A leucine on one helix of the target, a PTS EIIA type-2 domain-containing protein from an uncultured bacterium, lay where the heavy and light chains of the starting antibody Fv converged. All structures and outcomes described here were computed, and real binding may differ.

Target sequence: MGSKKRVFEQAGVLFEAHLGLARSVIFDSLFAREKLGSTGLGQGVAIPHGRIKGLKQAAGAFMRLASPVPFDSPDGRPVNLLFILLVPEQATEEHLQILSELAQRFSDRAFRENLQQASDVTAVISLFQA

Starting design: VH: QVQLVQSGAEVRKPGASVKVSCKASGDSFSKYAYSWVRQAPGQGLEWMGGIFPMFGMSNYAQAFQGRVTITANESTSTAYMELSSLRSEDTAIYYCARGSIFYGPADYWGAGTLVTVSS VL: DIQMTQSPSTLSASIGDRVTITCRASEGVYSRLAWYQQKPGKAPKLLIYKASTLESGAPSRFSGSGSGTDFTLTISSLQPDDFATYYCQQLKKVRFTFGGGTKLEIK

Backbone model:
Amino acid sequence: MGSKKRVFEQAGVLFEAHLGLARSVIFDSLFAREKLGSTGLGQGVAIPHGRIKGLKQAAGAFMRLASPVPFDSPDGRPVNLLFILLVPEQATEEHLQILSELAQRFSDRAFRENLQQASDVTAVISLFQA
Amino acid sequence: QVQLVQSGAEVRKPGASVKVSCKASGDSFSKYAYSWVRQAPGQGLEWMGGIFPMFGMSNYAQAFQGRVTITANESTSTAYMELSSLRSEDTAIYYCARGSIFYGPADYWGAGTLVTVSS
Amino acid sequence: DIQMTQSPSTLSASIGDRVTITCRASEGVYSRLAWYQQKPGKAPKLLIYKASTLESGAPSRFSGSGSGTDFTLTISSLQPDDFATYYCQQLKKVRFTFGGGTKLEIK
């Protein structure tokens, strides 16, 4: 079973590979934010987020874990669906809008179930775009 | 059980500022969004702005940009709304309301705070 | 900001009537719309969310419908307790604007 810390480490690797930001900066931001209170939404979903110095536009990554991990979610359930959002240091109302959209999509049971069943990346992208 | 307890009625002169508080009881203050909604006598509801403690952000309706400041003190579970450069048309009941951090509908409302602006 | 237009602004009706109130958004809001009931001297009370989901404890004679830009609140058989002002609110764009309200009066 993975851990919250290991999930953020993997997110750091993923974003470093795609954005060129140091993985330690990404990990530190996500973990520091999580220490202020869990970003778990319940129903196996979390939207971890953090402000990244030097980031010019928001960046997101979806992760579906093979084994759910403890996340201190409000309903006590472990998390296996995560959308991780990195925002510029000076977050704007546009970033609030992104977070609102994500949260509302994840509140839909059909959306969560379709994400659990998606067979590949293309299917996942189609679900978010629908 | 959640209760939103607002500060008492205020009287101000034009040009002054007013700060209204809204203390939340119950669980986890930072897991929710808090909105301020006003209602002038005989008029409808007007969304002024909100604060999202989890995200460390506030946002405001266009009509109130530059005049309203919405803040929170997480240690006391209290949200605040400050309105500056008051005019007589700012006389209204000011409500605080709570919704999900994910911008859900306002399922809990304070009783309102009457602010009267008169010379 | 998304403009929300309610109609009518005032509606007179009798006990037992079927009442319909409409709300139009200036742009699409999917089903991210709430309805509130407000009685004189009281704070608003959530009645319907997600356009058609009845809030816990709200009477079953209330229903909501619509998506996109056009929404309807319906009271199937008007009761004395239903004389109030009703507001819609869009929850799609984070500046969460209200409609102008519909005052429901006894005829």

With residues numbered sequentially along each chain, that leucine was target L96, touched by heavy F52, F55, M57 and N59 in CDR-H2 and light V94 in CDR-L3. Nearby, target E93 and E101 formed salt bridges with light R95 and R32, respectively.

The first step combined heavy K31I in CDR-H1 with light K50A in CDR-L2, replacing lysines that grazed target P74 and S107, respectively. Predicted affinity was lower. Heavy I31 settled against P74, but heavy F55 lost a backbone hydrogen bond to target R51, which may have outweighed the added packing.

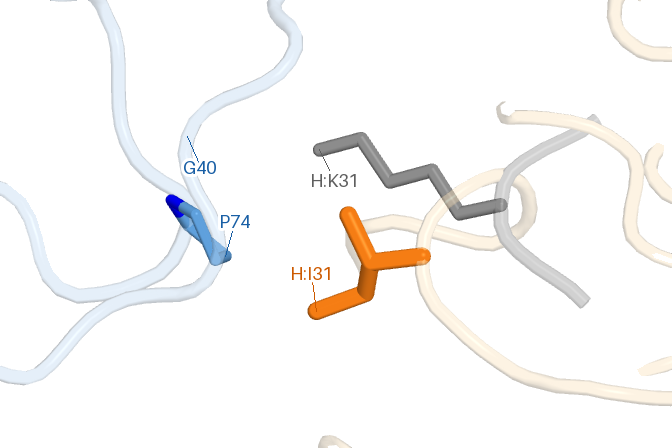
Heavy K31I is shown near target G40 and P74, with the old side chain gray, the new one orange and target residues blue. In every panel, a dashed line is a polar contact in that particular model; the description keeps to bonds found in a majority of the models.

Next came light K50L with heavy M54Q, which replaced a CDR-H2 methionine lying against target R33, T39 and H49. Predicted binding was far weaker. No reliable pose emerged, though a polar amide may suit this patch poorly.

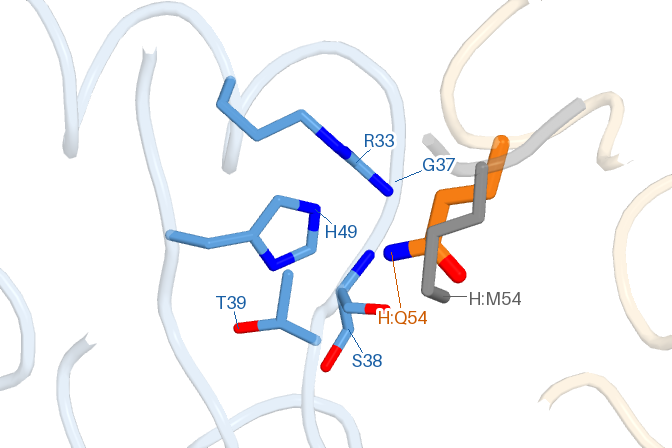
Heavy M54Q is overlaid on the earlier pose near target R33, T39 and H49.

Heavy Y103H, at a CDR-H3 tyrosine resting on target S100, was paired with light K50R. Predicted affinity was essentially unchanged, and neither was kept. The histidine met target A103 and Q104 while the arginine found no lasting partner, suggesting that one ring could stand in for another.

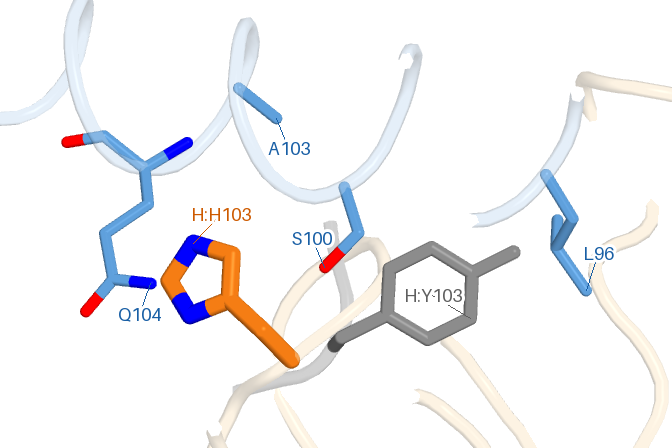
Heavy Y103H appears beside target S100, A103 and Q104.

Heavy N59Y and light V94Y altered two residues that touched target E93 and L96, the asparagine also hydrogen bonding to E93. The calculation strongly disfavored the pair. It could not place the variant with confidence, perhaps because two large rings crowded the same stretch of helix.

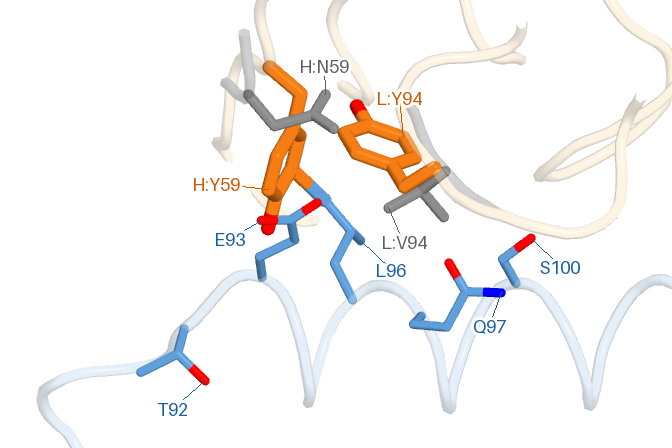
Light V94Y and heavy N59Y are drawn with target E93, L96 and Q97.

The following step joined heavy M57E to heavy F102W in CDR-H3. The methionine had contacted target A91, T92 and L96, and the phenylalanine target L41 and A103. The variant underperformed badly in silico. Its pose was uncertain, leaving a buried charge and an oversized ring as possible causes.

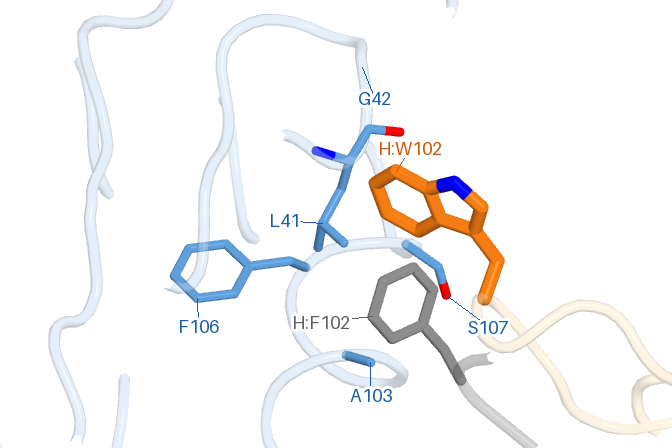
Heavy F102W is overlaid on the earlier pose near target L41 and A103.

Heavy G56D changed a CDR-H2 glycine that skimmed target R51, while light K92E changed a CDR-L3 lysine with a backbone hydrogen bond to target Q97. Predicted affinity was higher, and both entered the working design. Heavy D56 still only skimmed R51, and heavy F102 gained contact with target L96. Light E92 kept its bond but lay near the like-charged target E101, which lost its salt bridge to light R32. Attraction between the aspartate and R51 may have helped, but the contacts did not clearly explain the gain.

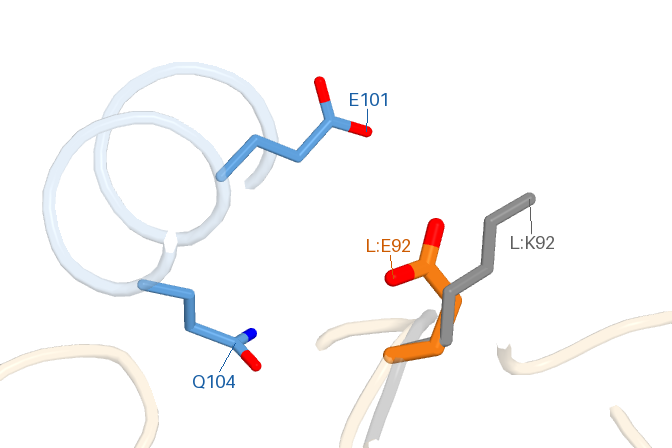
Light K92E appears with target E101 and Q104.

Heavy M54F was then made alone, where the methionine touched target R33, T39 and H49 and had backbone hydrogen bonds to R33 and H49. Predicted binding was weaker. The ring contacted target R33, L36 and H49 and exchanged those bonds for one to R51, while heavy F102 lost its bond to target S100. In this background, accommodating the ring apparently disturbed other parts of the interface.

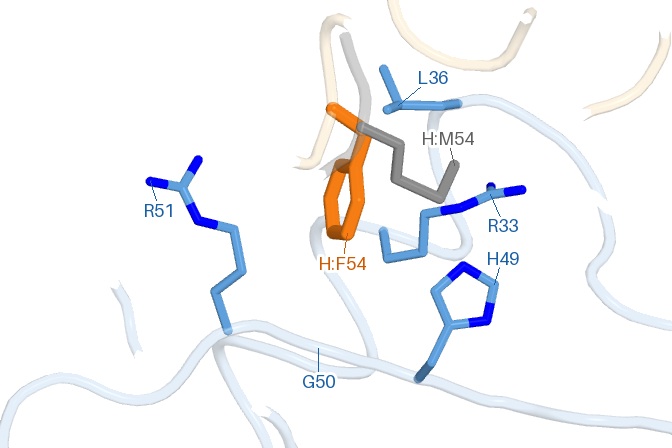
Heavy M54F is shown near target R33, L36, H49 and R51, with the old binder laid onto the new pose.

Heavy Y103A removed a ring now lying against target A103, Q104 and S107, and light R95K changed the CDR-L3 partner of target E93. The pair was disfavored by the calculation. Lysine preserved the salt bridge, whereas alanine made no stable contact, so the missing ring seemed the likelier cause, although CDR-H2 also lost contacts.

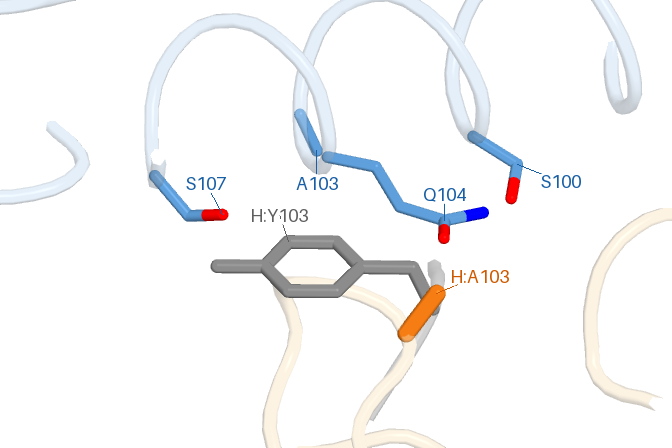
Heavy Y103A is drawn with target A103, Q104 and S107.

Heavy F52G deleted a side chain that leaned on target L96. It underperformed in silico. Glycine made no persistent contact, and heavy M54 lost its hold on target R33 and T39, suggesting that the ring both covered the leucine and braced the loop.

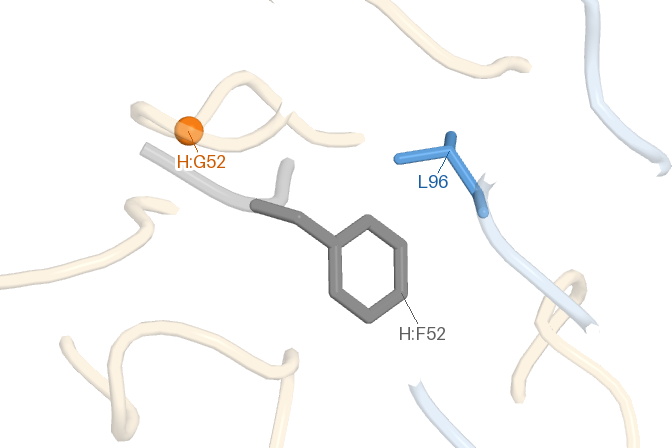
Heavy F52G appears beside target L96.

The same position was revisited with heavy F52R, alongside heavy M57N at the methionine now touching target T92 and E93. Predicted affinity was much lower. No dependable pose was found, plausibly because polar groups had replaced the nonpolar cover around target L96.

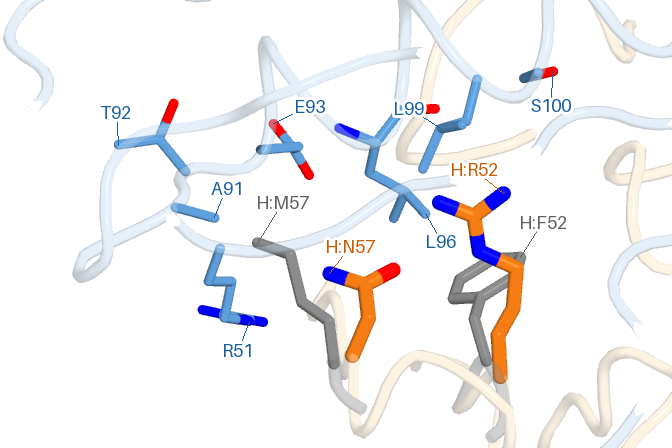
Heavy M57N and F52R are overlaid on the earlier pose near target T92, E93 and L96.

Heavy M54Q returned with light R95G, affecting both the packing against target R33, T39 and H49 and the salt bridge to target E93. The calculation heavily disfavored this combination and left its placement unresolved. Glycine cannot form that bridge, but the glutamine, already part of an earlier large loss, may have shared the blame.

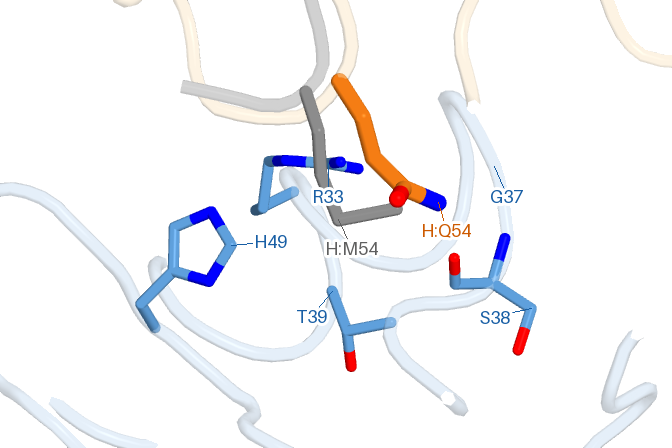
Heavy M54Q is superimposed on the earlier pose beside target R33, T39 and H49.

Light E92D shortened the acidic residue that bonded to target Q97 and lay near target E101. Predicted binding was about the same, and the glutamate stayed. Aspartate retained both the backbone hydrogen bond and the like-charge proximity, consistent with side-chain length mattering little here.

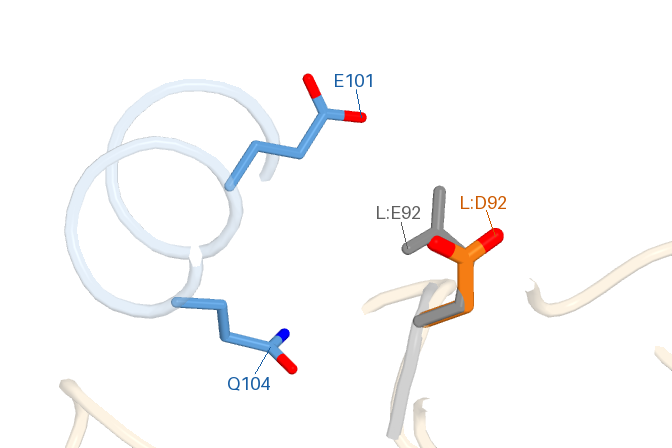
Light E92D is drawn with target E101 and Q104.

Heavy K31R replaced a lysine that by now rested on target P74. The variant outperformed the working design in silico and succeeded it. Arginine kept that contact and added hydrogen bonds to the backbone of target S38 and G40. Its long reach and multiple donors, which the earlier isoleucine lacked, probably suited this loop.

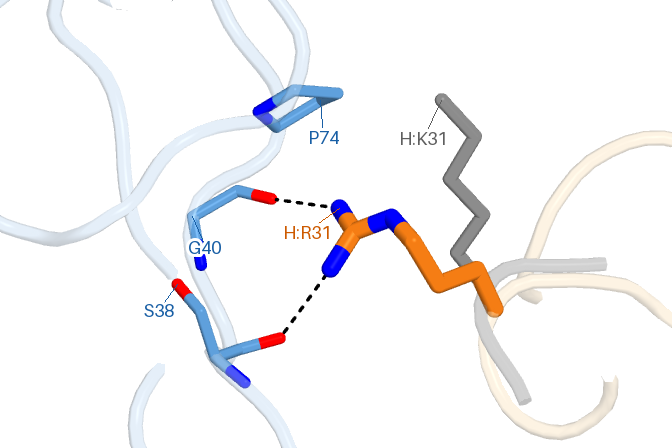
Heavy K31R appears with target S38, G40 and P74.

Heavy M54F was next combined with heavy F102L. The methionine still touched target R33, T39 and H49, and the phenylalanine lay along target L99, S100 and A103. Predicted binding was stronger, and both substitutions were carried forward. Heavy F54 now kept the backbone bonds to R33 and H49 while contacting target T39, L41 and H49. Heavy L102 preserved its predecessor's contacts, and heavy Y103 gained a hydrogen bond to target S107. The smaller leucine may have let the new ring fit, but heavy R31 had also arrived since M54F was tried alone, so the cause was not isolated.

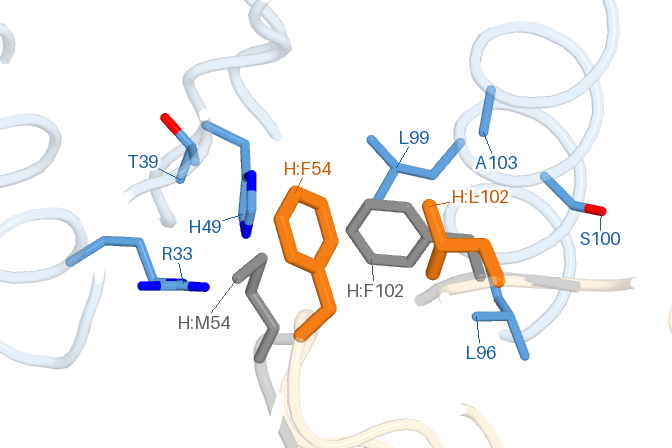
Heavy M54F and F102L are shown with target R33, T39, H49, L99, S100 and A103.

Heavy R31M and light R95Y replaced two arginines, one against target P74 and the other paired with target E93. Predicted affinity was far lower. With no trustworthy pose to inspect, loss of the salt bridge was a reasonable but unproven explanation.

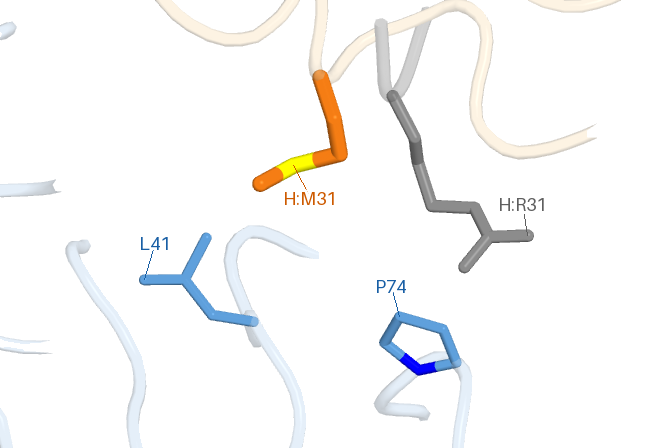
Heavy R31M is drawn near target L41 and P74.

Heavy F55L altered a ring nestled among target H49, V87, A91, H95, L96 and L99, and light K50N a lysine that brushed target S107. The variant underperformed in silico. Although the asparagine hydrogen bonded to S107, the leucine touched only target R51 and A91, and heavy F54 lost contacts. A peripheral bond probably could not compensate for an underfilled pocket.

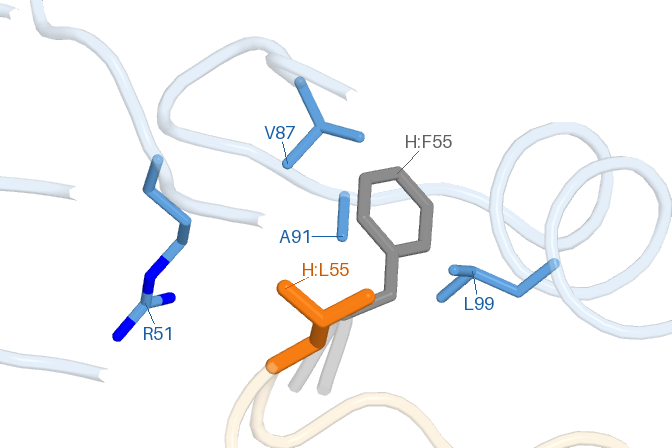
Heavy F55L is shown near target R51, V87, A91 and L99, with the old binder laid onto the new pose.

Heavy M57E was paired with light R32K in CDR-L1. The methionine had covered target T92, E93 and L96, while the arginine touched target Q104 near the like-charged target R105. Predicted binding was much weaker. No pose could be assigned with confidence, but both variants carrying heavy E57 had fared poorly, suggesting that an acid was unwelcome beside target E93 and L96.

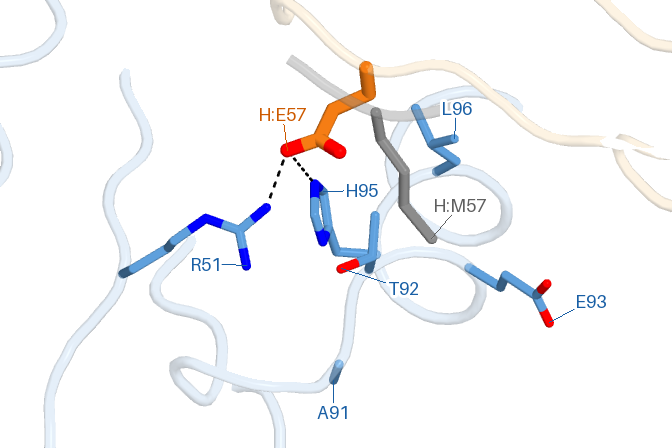
Heavy M57E appears with target T92, E93 and L96.

The best design overall carried heavy K31R, M54F, G56D and F102L with light K92E. Its predicted affinity was far higher than that of the starting design, and its interface was modelled with confidence.

Final design: VH: QVQLVQSGAEVRKPGASVKVSCKASGDSFSRYAYSWVRQAPGQGLEWMGGIFPFFDMSNYAQAFQGRVTITANESTSTAYMELSSLRSEDTAIYYCARGSILYGPADYWGAGTLVTVSS VL: DIQMTQSPSTLSASIGDRVTITCRASEGVYSRLAWYQQKPGKAPKLLIYKASTLESGAPSRFSGSGSGTDFTLTISSLQPDDFATYYCQQLEKVRFTFGGGTKLEIK

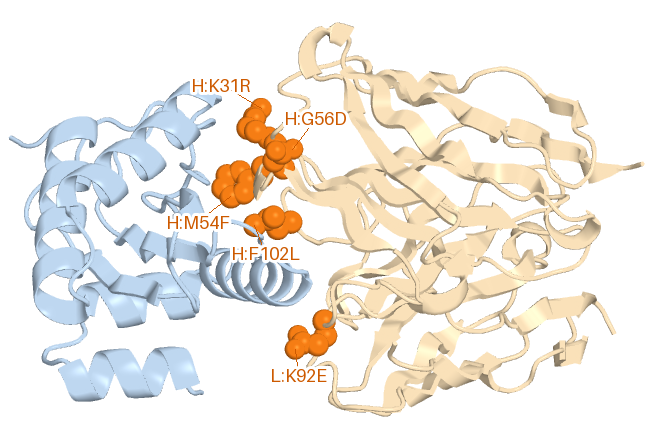
The final complex shows the target in pale blue and the binder in pale orange, with side chains that differ from the start as orange spheres.

Taken together, the predictions favored a nonpolar CDR-H2 core around target L96, with phenylalanines at heavy 52 and 55 and methionine at heavy 57. Heavy 54 suited a hydrophobic residue, although phenylalanine was favored only in the company of heavy L102 and R31. Along the target helix, they favored a ring at heavy 103, compact residues at heavy 59 and light 94, and a positive charge at light 95 facing target E93. At the edges they preferred arginine at heavy 31, though its added hydrogen bonds did not persist in the final model, and acids at heavy 56 and light 92, introduced only as a pair. They argued against shrinking the core rings, placing polar or charged side chains at heavy 52, 54 or 57, crowding the helix, or removing the salt bridge to target E93, with the caution that most of these lessons came from paired substitutions.